# Single and Paired Swaps in a Nanobody against a Cro/Cl Family Transcriptional Regulator

The target is a Cro/Cl family transcriptional regulator from Gammaproteobacteria, possibly one domain of it, and the binder is a nanobody. Residues are numbered sequentially along each chain as shown.

Target sequence: MNDIQRAIHIIGTNRLAKACRVKHPSVNKWGKAGRLPRTEWTGETRYAEVIEQLSEGRVTVKELLRLPHRPPR

Starting nanobody: QVQLQESGGGLVQAGGSLRLSCVASGRISDDYMMVWFRQAPGKERKFVAAILEDSMLYAESVKGRFTISRDNAKNTVHLQMNSLKPEDTAVYYCHSRDLKRFRDYWGKGTQVTVSS

Predicted structure:
């Protein structure tokens, strides 16, 4: 279970989607991919901060932004 | 609180290279994402590259030409820019995101001008 899936398990898809103002398919896509969108790195979105707060710190922003293995060059 | 200062900008011919540096006044730890943005006149500020721990992400337009790196002992982030094009002409901004405190910091920018 990746860190995104762990966050979804703790919080629930519906609560997470509502708090981030996204639809359920986006949350499911994040869980399947094991990563948040590139907008989290560009600063255009702050979903990771919302997720950390909803999980009461059980999943952190740093864990959520960490890519599986090293990022492509 | 962190203050950021960029340096290394200037005028260079197309095909040339520049190395930008961003020095932070406070310690930049593994909990900081460091980012370079650039802004051409009359355009929106655009993402260039980011580094978090060992992970790096690049805009497609600079992938393969630019390399982001950091030296935590010196509180410095670098952007090595090779094979420069006139389209790379912009003010380059250093940006710091404290992932623990959810705080952002911006530098004042350094001008890069690439002539053809």

Every structure, contact and binding effect described here is a computed prediction, and none has been measured.

## Trial 1: D31F and A59S

The first trial makes two swaps in the binder: D to F at position 31, in CDR1, and A to S at position 59, at the end of CDR2. In the starting design, which is the first baseline, D31 forms a salt bridge with the target's K62, while A59 only grazes the target's R38.

Computed binding goes down, and the baseline stays as it is. F31 finds no steady partner on the target, and S59 touches R38 as lightly as A59 did. The likely reason is charge: phenylalanine cannot pair with a lysine as an aspartate does.

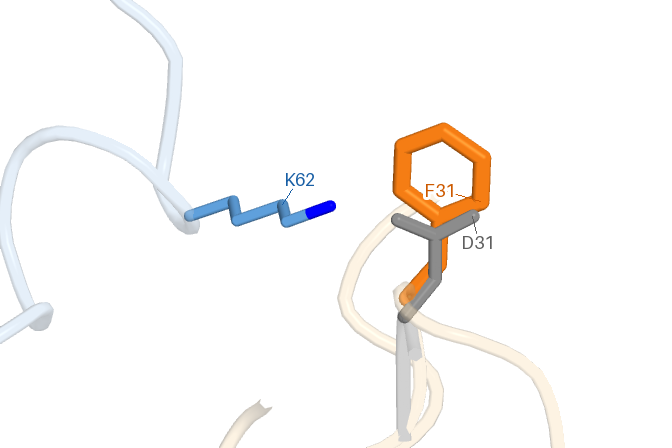
Close-up of D31F, with the old side chain in gray, the new one in orange and the target's K62 in blue. The close-ups each come from a single predicted structure, whose polar contacts are dashed; the description keeps to bonds found in a majority of the models.

## Trial 2: D54L and D104H

This trial swaps D to L at position 54, in CDR2, and D to H at position 104, late in CDR3. D54 has no steady contact with the target, whereas D104 holds the target's R46 in a salt bridge.

The pair is predicted to weaken binding, and neither swap is carried forward. L54 still touches nothing steadily. H104 rests against R46 but no longer forms a salt bridge with it, which may account for the loss, since histidine lacks the negative charge that attracts arginine.

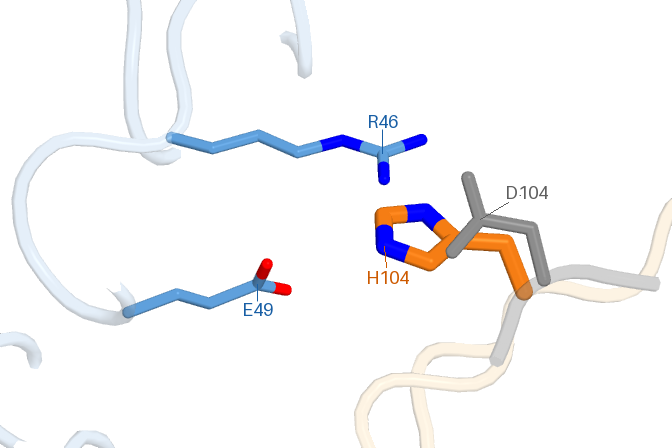
Close-up of D104H, with the target's R46 and E49.

## Trial 3: D30E and D31Q

Both swaps here fall in CDR1: D to E at position 30 and D to Q at position 31. D30 makes only slight contact with the target's K62, and D31 is the residue that forms the salt bridge with it.

The calculation strongly disfavors this pair, and the baseline is unchanged. The model does not settle on a dependable placement for the binder, so there are no new contacts to interpret. Glutamine is polar but uncharged, and losing the charge at position 31 is a plausible cause, though the swap at position 30 cannot be excluded.

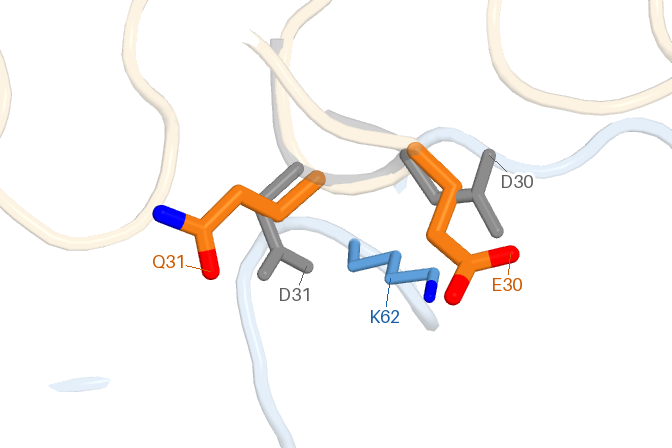
Close-up of D31Q and D30E, with the target's K62.

## Trial 4: L52N

A single swap changes L to N at position 52, in CDR2. L52 lies against two of the target's residues, W41 and L65, both with large nonpolar side chains.

Predicted affinity is much lower, and L52 stays in the baseline. Again the binder has no reliably predicted position, so the contacts of N52 cannot be read. The probable reason is polarity: asparagine is a poor replacement for leucine against a greasy surface.

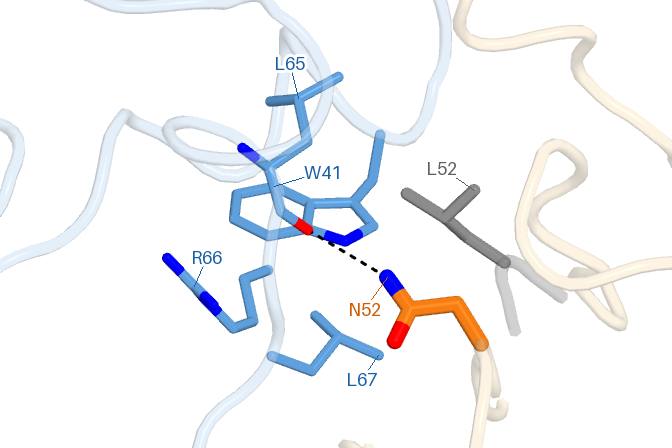
Close-up of L52N, with the target's W41, L65, R66 and L67.

## Trial 5: D54Q and D104W

Positions 54 and 104 change together again, this time D to Q at 54 and D to W at 104. As before, D54 has no steady contact, and D104 forms the salt bridge with the target's R46.

The pair is predicted to strengthen binding, and both swaps enter the baseline. W104 gives up the salt bridge but lies against the target's G43 and R46, and the backbone of Q54 hydrogen-bonds to R70. Elsewhere in the binder, E53 gains a salt bridge with the target's R66, the side chain of R97 a hydrogen bond to the backbone of T42, and the backbone of F102 one to R46. Tryptophan's broad aromatic surface may help, but the trial does not separate its effect from that of Q54.

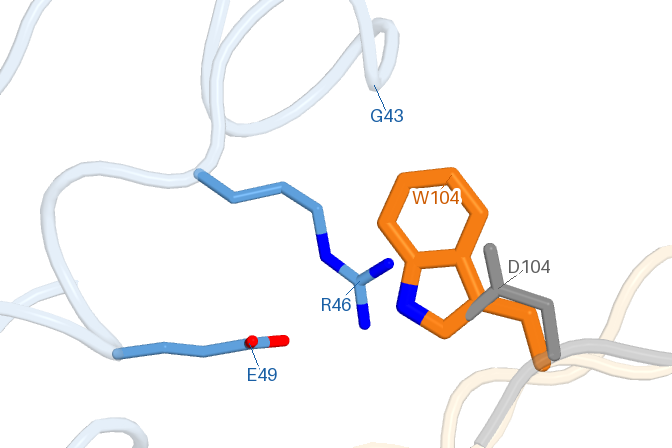
Close-up of D104W, with the target's G43, R46 and E49.

## Trial 6: W104H

Histidine returns to position 104, now as a single swap from W with Q54 in place. W104 covers the target's G43 and R46.

Computed binding goes down, so W104 remains. H104 hydrogen-bonds to R46 and rests against it, but contact with G43 is gone. The binder also loses the R97 hydrogen bond to T42, the F102 backbone hydrogen bond to R46, and the contact between L99 and the target's L65. Histidine's smaller ring probably covers too little of this surface, and one new hydrogen bond does not make up for it.

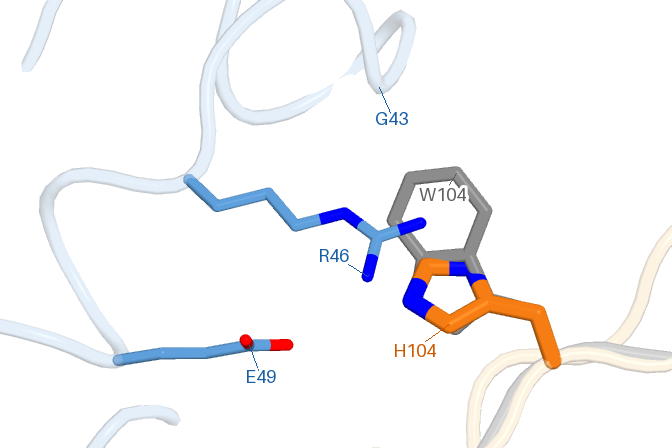
Close-up of W104H, with the target's G43, R46 and E49.

## Trial 7: M33L

In CDR1, M becomes L at position 33. M33 lies against the target's W41 and L65.

This swap is predicted to be very harmful, and M33 is kept. L33 still meets W41 but no longer reaches L65. Other binder residues lose contacts too: F47 with W41, E53 its salt bridge with R66, and F102 its backbone hydrogen bond to R46. Both side chains are nonpolar, so polarity is not the issue; the lost charge pair at E53 is one plausible contributor.

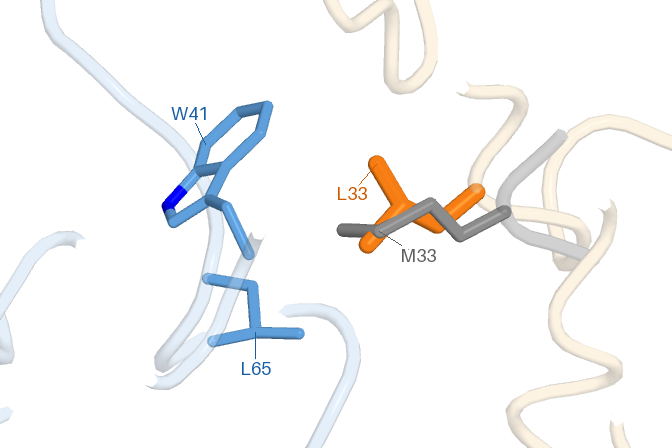
Close-up of M33L, with the target's W41 and L65.

## Trial 8: D31E and S55A

This trial combines D to E at position 31, in CDR1, with S to A at position 55, in CDR2. D31 forms its salt bridge with the target's K62, and S55 rests against L67.

Predicted affinity is lower, and the baseline stands. E31 keeps the salt bridge and also lies along K62, but A55 has only fleeting contact with L67. The E53 salt bridge with R66 and the F102 backbone hydrogen bond to R46 also disappear. With the charge at position 31 preserved, the weakening may come from these other losses, though the two swaps are not tested apart.

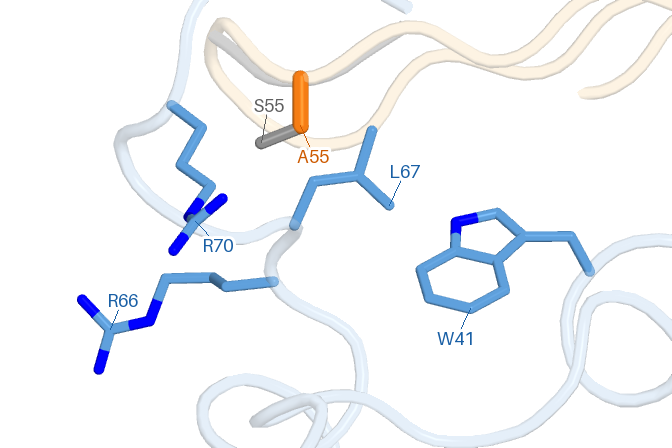
Close-up of S55A, with the target's W41, R66, L67 and R70.

## Trial 9: M33I and L52Q

Two nonpolar residues change at once: M to I at position 33 and L to Q at position 52. M33 touches the target's W41 and L65, while L52 now lies against K62 and L65.

The calculation strongly disfavors the pair, and neither swap is kept. No trustworthy placement emerges, so the new contacts are unknown. Glutamine, like the asparagine tried earlier at position 52, is polar where leucine is greasy, which is a likely part of the problem; the share due to I33 is unresolved.

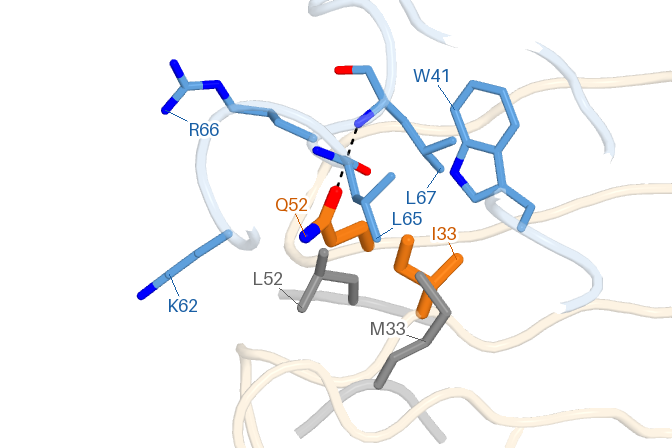
Close-up of L52Q and M33I, with the target's W41, K62, L65, R66 and L67.

## Trial 10: E53R and L57S

Here E becomes R at position 53 and L becomes S at position 57, both in CDR2. E53 forms salt bridges with the target's K62 and R66, and L57 lies against R38 and W41.

Computed binding goes down sharply, and the baseline is retained. The binder shifts to a different pose, in which R53 merely brushes L67 and P71 and S57 has slight contact with R38 and T42. Reversing the charge at position 53 would set arginine against two basic residues, a probable reason for the shift, although the loss of leucine at 57 may add to it.

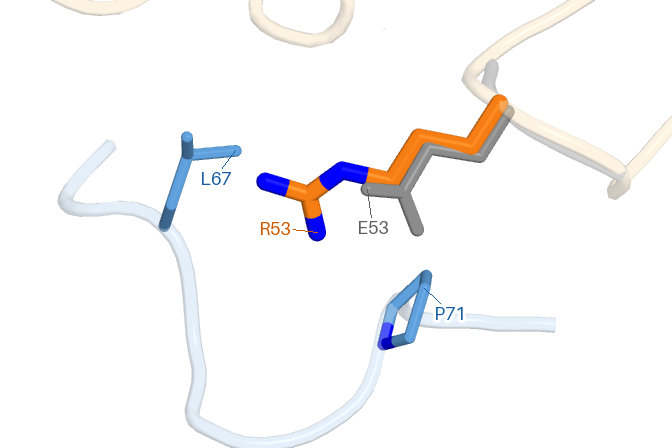
Close-up of E53R, with the old binder laid onto the new pose and the target's L67 and P71.

## Trial 11: M33L and S55Q

The M to L swap at position 33 is tried again, now with S to Q at position 55. M33 touches the target's W41 and L65, and S55 rests against L67.

Together the swaps are favored by the calculation, and both join the baseline. L33 again meets only W41, but the side chain of Q55 hydrogen-bonds to the backbone of L67 while still resting against that residue. F47 loses W41, and F102 loses Q53 and its backbone hydrogen bond to R46, yet E53 keeps its salt bridge with R66. Since M33L alone was predicted to be very harmful, the gain probably depends on Q55, whose longer polar side chain adds a hydrogen bond.

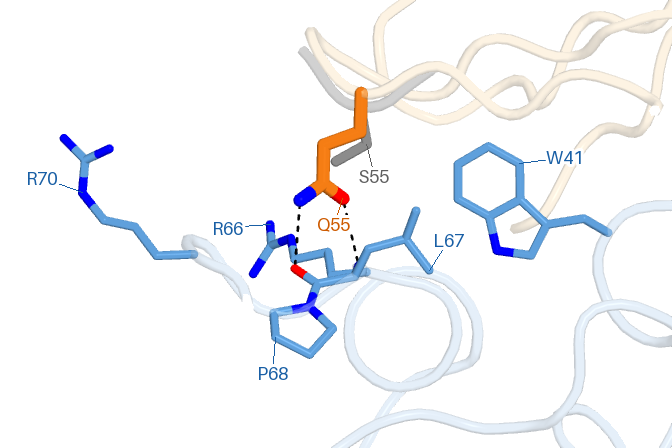
Close-up of S55Q, with the target's W41, R66, L67, P68 and R70.

## Trial 12: Q55D and L99H

The swaps are Q to D at position 55, in CDR2, and L to H at position 99, in CDR3. Q55 holds the target's L67 by hydrogen bond and contact, and L99 lies against V61, K62 and L65.

The pair is predicted to weaken binding severely, and the baseline does not change. The model gives no dependable arrangement from which to read contacts. Histidine is more polar than leucine and suits V61 and L65 less well, but D55 may be equally responsible.

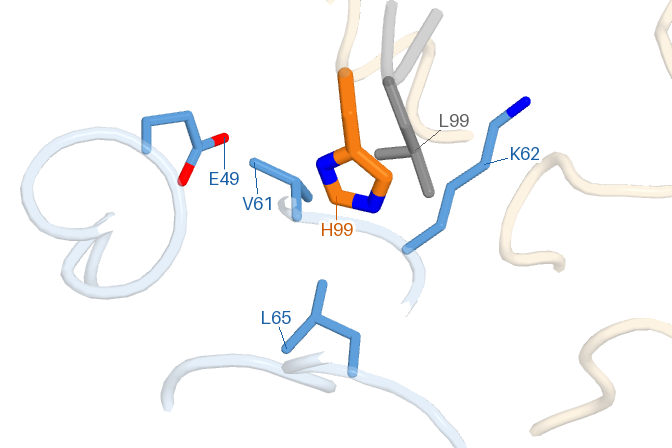
Close-up of L99H, with the target's E49, V61, K62 and L65.

## Trial 13: W104F

One aromatic residue replaces another as W becomes F at position 104. W104 lies against the target's G43 and R46.

Predicted affinity is lower, and W104 stays. F104 still rests on R46 but misses G43. As with histidine, the smaller ring probably covers less of the target than tryptophan does.

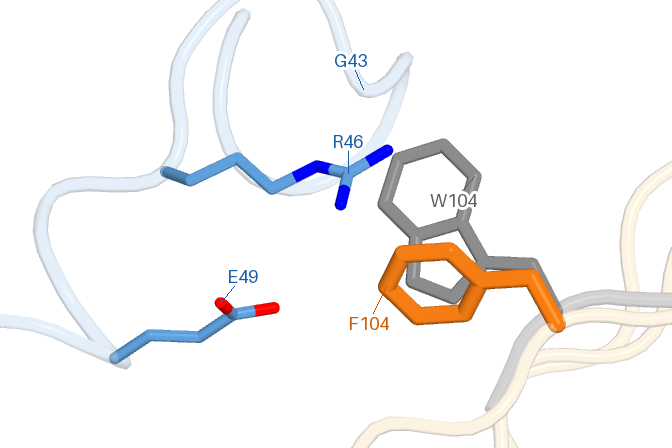
Close-up of W104F, with the target's G43, R46 and E49.

## Trial 14: Y58E

At position 58, near the end of CDR2, Y becomes E. The contact here comes from the binder's backbone, which hydrogen-bonds to the target's R38.

The swap is predicted to be harmless, with binding about the same, and Y58 is retained. E58 makes the same backbone hydrogen bond. That fits the result, since the contact does not rely on the side chain.

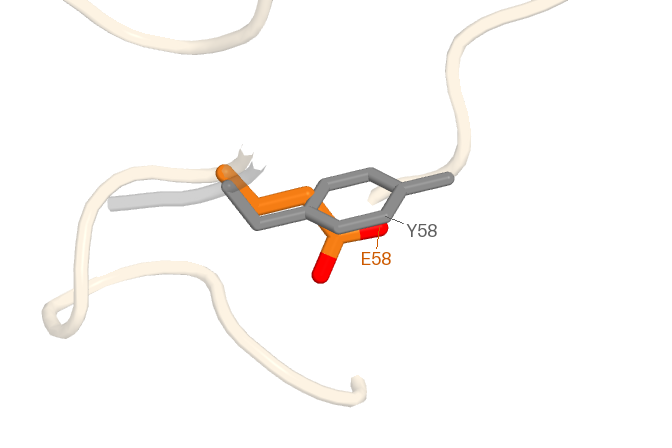
Close-up of Y58E, where no target residue is close enough to be drawn.

## Trial 15: W104E

Position 104 changes from W to E. W104 still covers the target's G43 and R46.

Computed binding goes up, and E104 enters the baseline. It leaves G43 but forms a salt bridge with R46. The binder's R97 now rests against R46 as well, despite their like charges. The likely advantage is E104's negative charge, which attracts R46 and may also ease the crowding of two arginines.

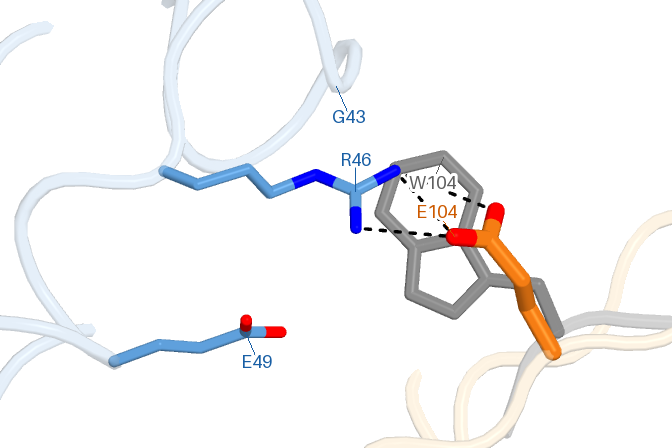
Close-up of W104E, with the target's G43, R46 and E49.

## Trial 16: I51F and Q55Y

Two CDR2 swaps come together: I to F at position 51 and Q to Y at position 55. I51 only skims the target's W41, while Q55 has its hydrogen bond to the backbone of L67 and rests against the same residue.

The calculation strongly disfavors the pair, and the baseline is kept. F51 has no steady contact. Y55 spreads over W41, R66 and L67 but loses the hydrogen bond. That loss may contribute, yet the contacts alone do not explain so large a drop.

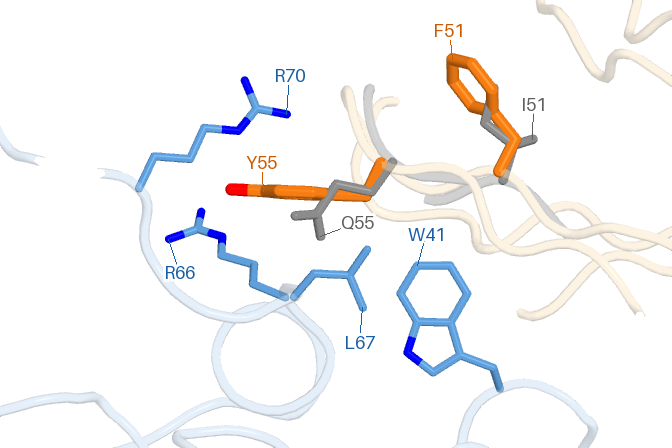
Close-up of Q55Y and I51F, with the target's W41, R66, L67 and R70.

## The best design and what the target wants

The best design is the baseline set by W104E. It carries M33L, D54Q, S55Q and D104E, and its predicted binding is far stronger than that of the starting nanobody.

Final nanobody: QVQLQESGGGLVQAGGSLRLSCVASGRISDDYLMVWFRQAPGKERKFVAAILEQQMLYAESVKGRFTISRDNAKNTVHLQMNSLKPEDTAVYYCHSRDLKRFREYWGKGTQVTVSS

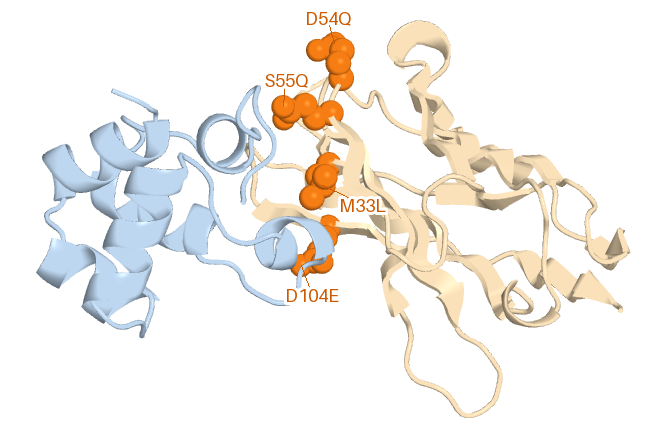
The whole final complex, with the target in pale blue, the binder in pale orange and the side chains that differ from the start as orange spheres.

The predictions favor a binder that sets nonpolar side chains against the target's W41, V61 and L65 and acidic ones against its basic residues. Leucine suits position 52, where both polar replacements accompany large predicted losses. It also seems to suit position 99, though histidine was tried there only alongside Q55D. At position 33, leucine is favored with Q55 but not with S55, so these two positions are best chosen together.

Acids belong at positions 31 and 53, facing K62 and, from 53, R66. Uncharged residues at 31 and arginine at 53 appear only in weakened designs, always with a second swap. Glutamate at 31 keeps the salt bridge, but its own effect is unresolved. At position 104, glutamate opposite R46 is preferred to tryptophan, which is in turn preferred to phenylalanine and histidine; glutamate and the original aspartate are never compared directly.

Position 55 favors glutamine, which can reach the backbone of L67; alanine, aspartate and tyrosine all fare worse, though each came with another swap. Position 58 tolerates a change of side chain because its contact comes from the backbone. What the predictions advise against is polar residues at 52, added positive charge facing K62 and R66, and giving up the acid at 104 for a small ring.